# Fitting a nanobody to a helix of mixed character

A helix rich in alanine and leucine poses an awkward chemical problem. It offers greasy surface but few deep handholds, and here charged side chains interrupt it, so a binder has to cover carbon without stranding a charge. This site belongs to a tail fiber assembly protein from Orrella dioscoreae, and it includes a tryptophan and a proline in neighbouring loop regions.

Target: MVADADRQALLADAALRIAPLQDAVDLGTATEEETAKLLAWKRYRVELNRIEQQDGYPRTIGWPTPPA

Starting nanobody: DVQLVESGGGLVQAGGSLRLSCAASGFTFSDNRMYWGRQAPGKGREWVSGITPKDGYTAYASSVKGRFTISRDNAKNTLYLQMNNLKPEDTALYYCVKLLYEFTDVIIDYDSLVYWGQGTQVTVSS

Folding the sequences together gives this model.
Amino acid sequence: MVADADRQALLADAALRIAPLQDAVDLGTATEEETAKLLAWKRYRVELNRIEQQDGYPRTIGWPTPPA
Amino acid sequence: DVQLVESGGGLVQAGGSLRLSCAASGFTFSDNRMYWGRQAPGKGREWVSGITPKDGYTAYASSVKGRFTISRDNAKNTLYLQMNNLKPEDTALYYCVKLLYEFTDVIIDYDSLVYWGQGTQVTVSS
């Protein structure tokens, strides 16, 4: 319950971070740096959605580190 | 101390509208991304919407996109959620949400990732 609430808030943050990068890619104007950041944020989001698959879940959670 | 106090919930018929407010204190509101989350009866919490501090970029969960609008008034340290065309499945306790840590360090204290307010109840009757 608490861990799932934390995951939800981090998913919301990832959505905010991805939106402008995805727009740039969709418009065909993304720089190489923007494309790399988009991929990093998407990997982070995948890891967030897989937290329940970790061996120590829910007692021990290895939270993924958000991209810089 | 971070404090987030939600208000504006209530009982409304399907198709109706409500506007939620969140009064924030204990941090520099205008420098922080802010979010709304909710918890429907018998279910886990889910994110609803988010907004950037100053440039007005927003994100929405697919279930509310087009019906809900997040906004903020940095001069009043207040976050808003305008909810239109409400449906019974929107019935939930709605929370104002802030992330407590800034980013890049490897270690995160698990007790301190996110702050959720006390919530305001929205009940949508059919």

All structures and binding effects here are predictions and may be mistaken. Residues are numbered sequentially along each chain, without an antibody scheme. Each mutant is built on and compared with the incumbent, the best design so far, and every replacement is in the nanobody.

## The target's Trp63 and central helix

With Thr104→Val/Tyr110→Phe, predicted affinity falls. In CDR3, Thr104 has no steady contact, while Tyr110 rests against target Trp63. Both replacements remove a hydroxyl, but the mutant has no reliable pose to show which loss matters.

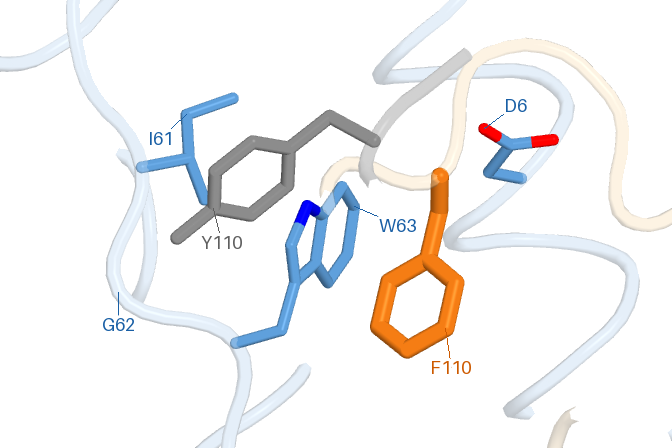
Tyr110→Phe near target Asp6 and Trp63, with the old side chain gray, the new one orange and target residues blue. Dashes in these pictures mark polar contacts in a single prediction; the text follows the consensus of the predictions, so the two can differ.

If Arg33→Tyr/Tyr35→Asn is introduced, binding is expected to weaken. These CDR1 residues both touch target Leu16 and hold target Asp13, Arg33 by a salt bridge and Tyr35 by a hydrogen bond. The mutant's placement is uncertain, but it gives up both charge and packing surface.

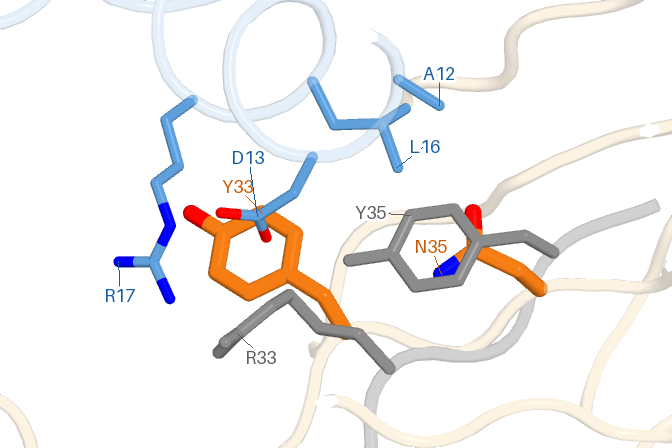
Arg33→Tyr/Tyr35→Asn beside target Asp13, Leu16 and Arg17.

According to the model, Ala59→Lys/Leu113→Met greatly decreases binding, and no clear pose emerges. Ala59 in CDR2 meets target Ala15 and Leu16, while Leu113 in CDR3 meets target Asp6 and Trp63. A lysine facing that nonpolar pair is a plausible culprit.

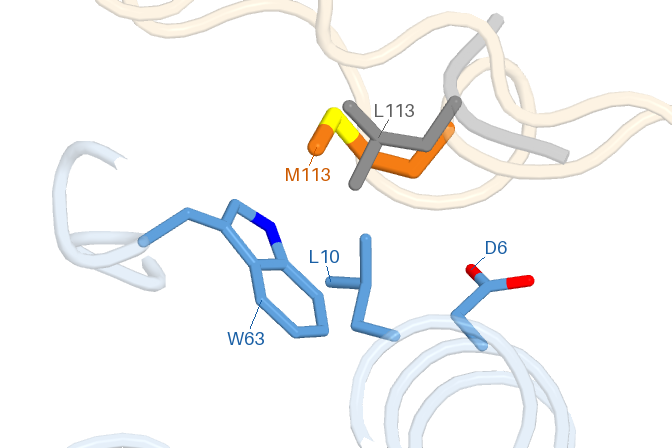
Leu113→Met near target Asp6, Leu10 and Trp63.

The predicted change in binding for Tyr35→Trp/Gly50→Asp is a large decrease. Tyr35 already lies against target Ala12, Asp13 and Leu16, and Gly50 in CDR2 grazes that leucine. The complex is left poorly defined, perhaps because both side chains grow where room is scarce.

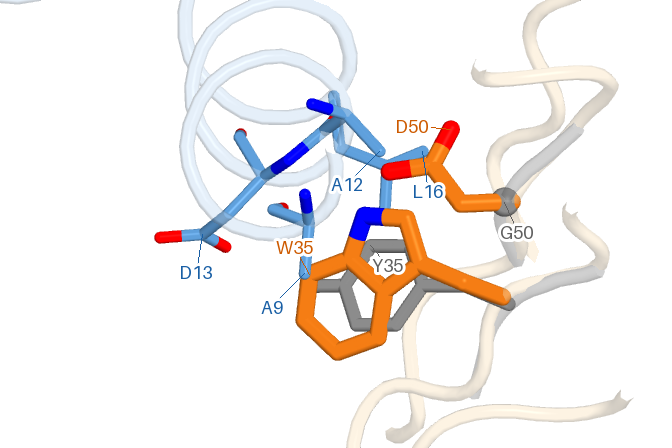
Tyr35→Trp/Gly50→Asp laid onto the incumbent's pose, near target Ala12, Asp13 and Leu16.

## CDR2 and its neighbours

The Ile51→Met/Asp105→Glu/Tyr110→Trp mutant is predicted to bind far worse. Ile51 only brushes target Leu16, and Asp105 target Thr65. The larger ring at 110 might disturb the contact with target Trp63, though without a dependable pose that is a guess.

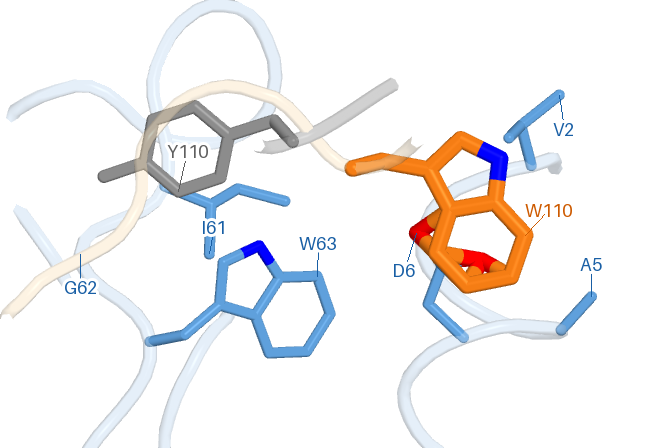
Tyr110→Trp near target Asp6 and Trp63.

With Gly50→Asn/Tyr57→Leu, modelled affinity drops steeply and the docking becomes uncertain. Tyr57 in CDR2 loses the ring that lies on target Pro20. Position 50 again gains a side chain near target Leu16, so its trouble may go beyond charge.

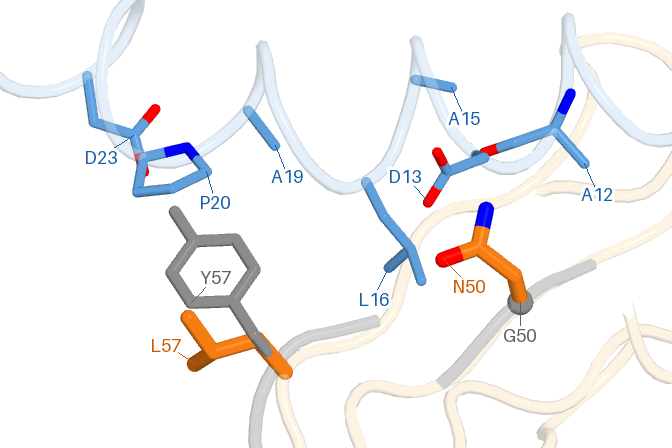
Gly50→Asn/Tyr57→Leu laid onto the incumbent's pose, near target Leu16 and Pro20.

If Tyr35→Arg/Ala59→Gly is introduced, the forecast is severe impairment. Arginine could in principle pair with target Asp13, but no convincing complex forms. Glycine also removes the methyl group that meets target Ala15 and Leu16.

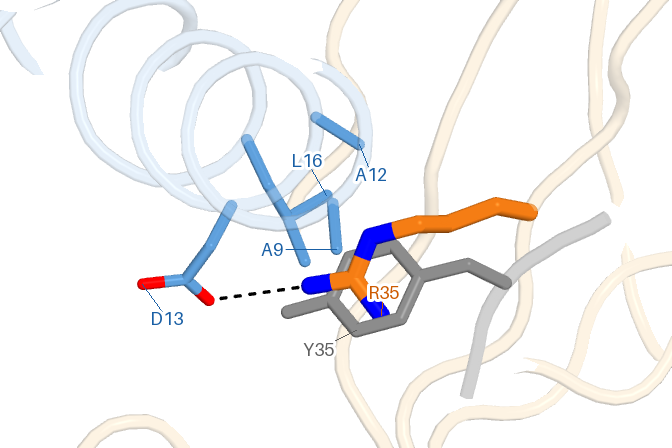
Tyr35→Arg near target Ala12, Asp13 and Leu16.

In the model, Tyr35→Val/Ala59→Ile increases binding, and this mutant becomes the incumbent. Val35 keeps only target Ala12, giving up the hydrogen bond to Asp13. Ile59 covers target Ala12, Ala15 and Leu16, while framework Trp47 lets go of Ala15. Branched hydrocarbon seems to suit this nonpolar stretch, and the hydrogen bond appears dispensable.

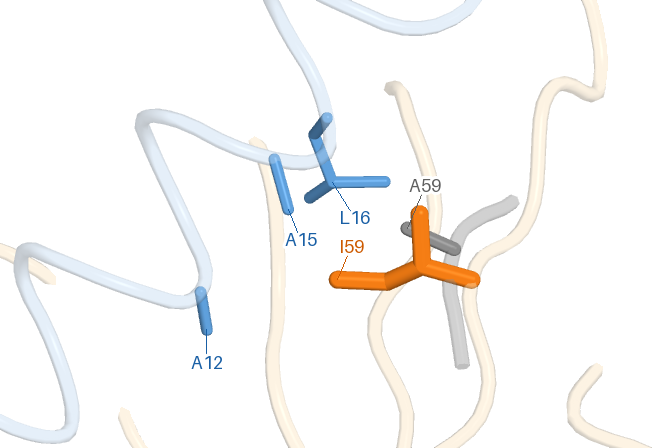
Ala59→Ile beside target Ala12, Ala15 and Leu16.

## CDR3 and the target's C-terminal region

For Gly50→Phe/Tyr101→Phe/Ile108→Met, the computed change is a large loss of binding. In CDR3, Tyr101 lies against target Pro66 and Ile108 skims it. No trustworthy pose results, but acidic, neutral polar and aromatic residues at 50 have now all accompanied heavy losses, suggesting a lack of space.

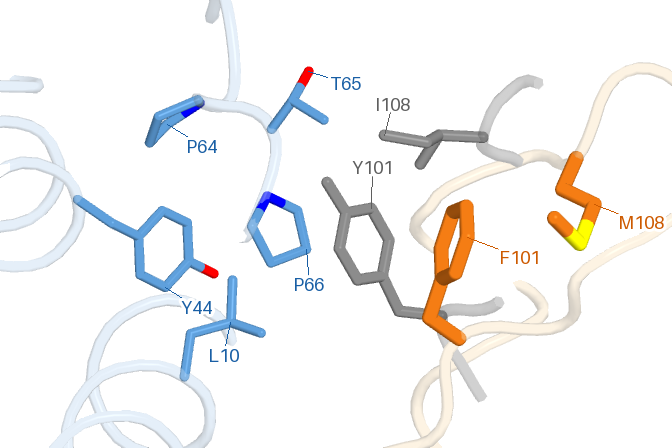
Tyr101→Phe/Ile108→Met laid onto the incumbent's pose, near target Leu10 and Pro66.

The Thr52→Ser/Ser112→Trp mutant is expected to bind much worse. Thr52 in CDR2 loses a methyl near target Leu16, and Ser112 in CDR3, which has no steady contact, gains a bulky ring. The model cannot place this mutant firmly, leaving the cause open.

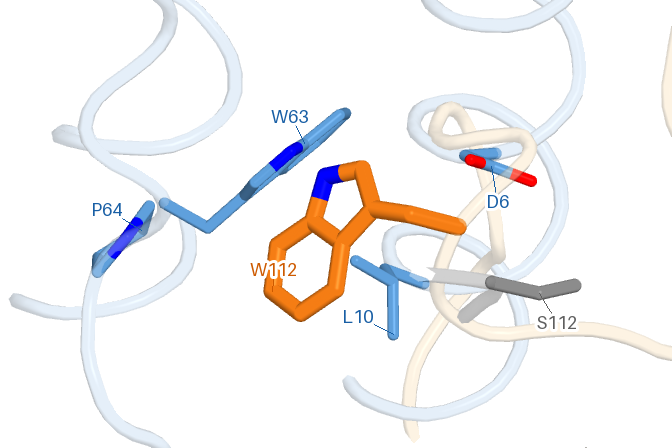
Ser112→Trp laid onto the incumbent's pose, near target Asp6, Leu10 and Trp63.

With Tyr110→Leu/Ser112→Trp, predicted affinity falls sharply, again without a settled pose. In this incumbent, Tyr110 both touches target Trp63 and hydrogen-bonds to its backbone. Leucine, like phenylalanine and tryptophan, lacks the hydroxyl, which may matter here.

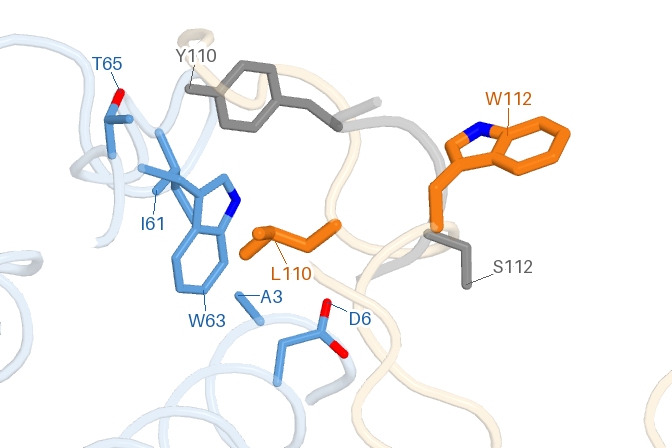
Tyr110→Leu/Ser112→Trp laid onto the incumbent's pose, near target Asp6 and Trp63.

If Phe103→Leu/Asp105→Phe is introduced, binding is predicted to suffer badly. Phe103 sits on target Pro66, while Asp105 just reaches target Ala68. Aromatic rings stack well on proline, so losing one could hurt, but the mutant's position is too uncertain to tell.

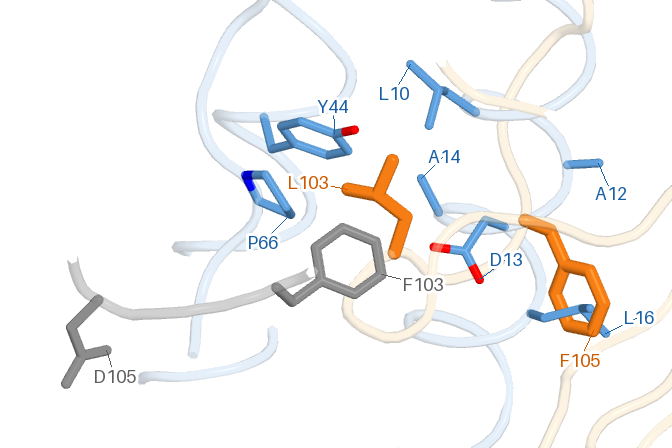
Phe103→Leu/Asp105→Phe laid onto the incumbent's pose, near target Tyr44 and Pro66.

## The charges along the helix

According to the model, Arg33→Asp/Val35→Ile strengthens binding, and both replacements are kept. Arg33 pairs with target Asp13 but sits near the like charge of target Arg17. Asp33 reverses this, bridging to Arg17 and tolerating Asp13, while still touching Leu16.

Ile35 reaches target Asp13 as well as Ala12, and CDR3's Leu99 picks up target Leu10, although Trp47 loses a backbone hydrogen bond to target Gln8. Either the new charge pairing or the fuller packing could explain the gain.

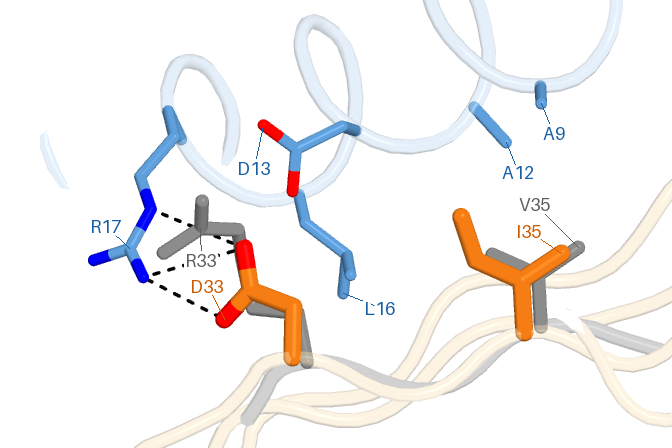
Arg33→Asp/Val35→Ile beside target Ala12, Asp13 and Arg17.

The predicted change for Thr52→Ser/Ser112→Trp/Val114→Ala is an increase in binding, making this the incumbent. Ser52 only grazes target Leu16 and Arg17, and Trp112 target Val2 and Asp6. Ala114 trades packing against target Asp6 and Ala9 for a backbone hydrogen bond to Asp6. Elsewhere, Trp47 regains its bond to target Gln8, Tyr57 reaches target Asp23, Ile35 shifts from target Asp13 to Ala9, and framework Arg45 leaves target Ala5.

The same replacements at 52 and 112 fared badly earlier. A smaller residue at 114 may make room for the tryptophan, but positions 33 and 35 have also changed since then.

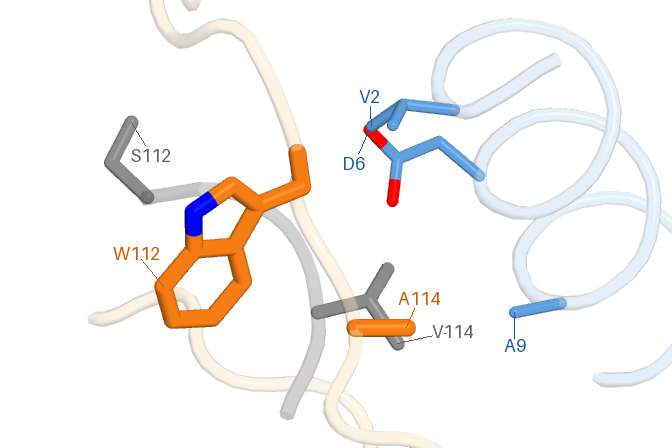
Ser112→Trp/Val114→Ala near target Val2, Asp6 and Ala9.

The Asp111→Ser/Leu113→Arg mutant is predicted to bind better and takes over as incumbent. Neither new CDR3 residue holds a steady contact, so Leu113's packing on target Asp6 and Trp63 and its backbone hydrogen bond to Asp6 disappear. Ile35 also leaves target Ala9, but Trp112 gains target Leu10. Better seating of that ring may help, as may a more positive loop near the acidic Asp6.

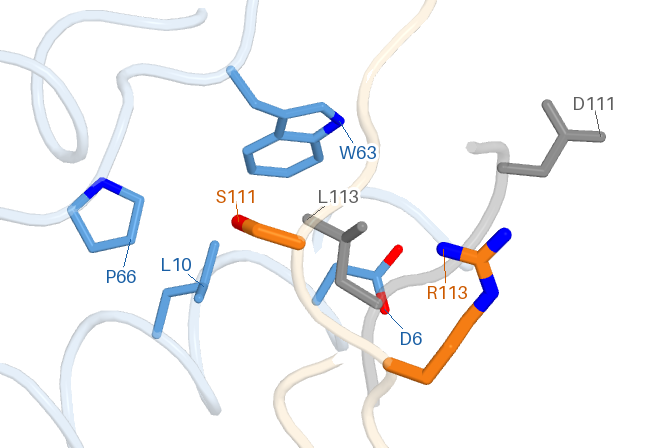
Asp111→Ser/Leu113→Arg near target Asp6, Leu10 and Trp63.

## The rim around the target's Pro20

With Ser52→Asp/Tyr57→Ser, modelled affinity falls. Asp52 forms a salt bridge with target Arg17, but Ser57 merely brushes Leu16, whereas Tyr57 covers target Ala19, Pro20 and Asp23 and hydrogen-bonds to the last. Leu99 also loses target Leu10. The extra ion pair apparently cannot repay these losses.

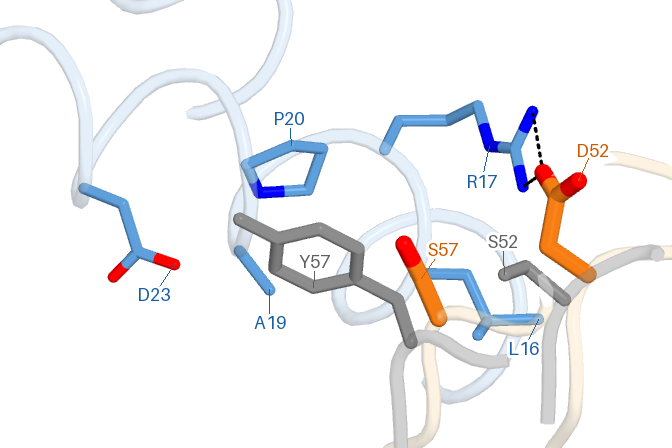
Ser52→Asp/Tyr57→Ser near target Arg17, Pro20 and Asp23.

If Tyr57→Leu/Tyr101→Phe is introduced, the predicted verdict is impairment. Leu57 touches target Leu16 and Pro20 but misses Ala19 and Asp23. Tyr101 hydrogen-bonds to target Asp13 in this incumbent, while Phe101 makes no lasting contact. Each replacement removes a hydroxyl serving an aspartate, and either could be responsible.

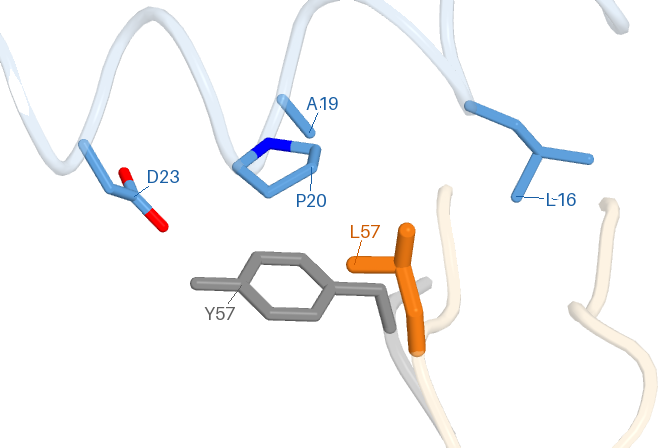
Tyr57→Leu near target Leu16, Pro20 and Asp23.

## What this target wants

The best design carries Arg33→Asp/Tyr35→Ile/Thr52→Ser/Ala59→Ile/Asp111→Ser/Ser112→Trp/Leu113→Arg/Val114→Ala. It is predicted to bind far better than the start, with a confidently modelled interface.

Final nanobody: DVQLVESGGGLVQAGGSLRLSCAASGFTFSDNDMIWGRQAPGKGREWVSGISPKDGYTIYASSVKGRFTISRDNAKNTLYLQMNNLKPEDTALYYCVKLLYEFTDVIIDYSWRAYWGQGTQVTVSS

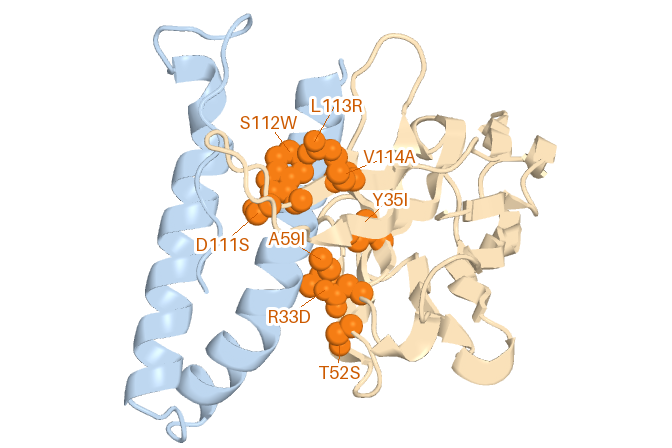
The final complex, with the target pale blue, the nanobody pale orange and side chains that differ from the start as orange spheres.

The predictions favor branched hydrocarbon against the middle of the helix, with Ile35 on target Ala12 and Ile59 on target Ala12, Ala15 and Leu16. Around that core they favor matched polar partners: Asp33 for target Arg17, and tyrosines at 57 and 101 for target Asp23 and Asp13, with Tyr57's ring also covering Pro20.

Toward the start of the helix, they favor large nonpolar side chains. Trp112, with a small alanine nearby at 114, spans target Asp6, Leu10 and Trp63, while Leu99 meets target Leu10 and Asp13. The framework contributes Trp47 on target Gln8, Leu11 and Ala12, plus Arg45 and Trp116 on target Ala5.

They argue against any added side chain at 50, polar or oversized residues at 35, and lysine or glycine at 59. Tyr57 and Tyr101 are best left alone, and so is Tyr110, although it is not among the final design's main contacts. Because every replacement came with others, these preferences are inferences from combinations.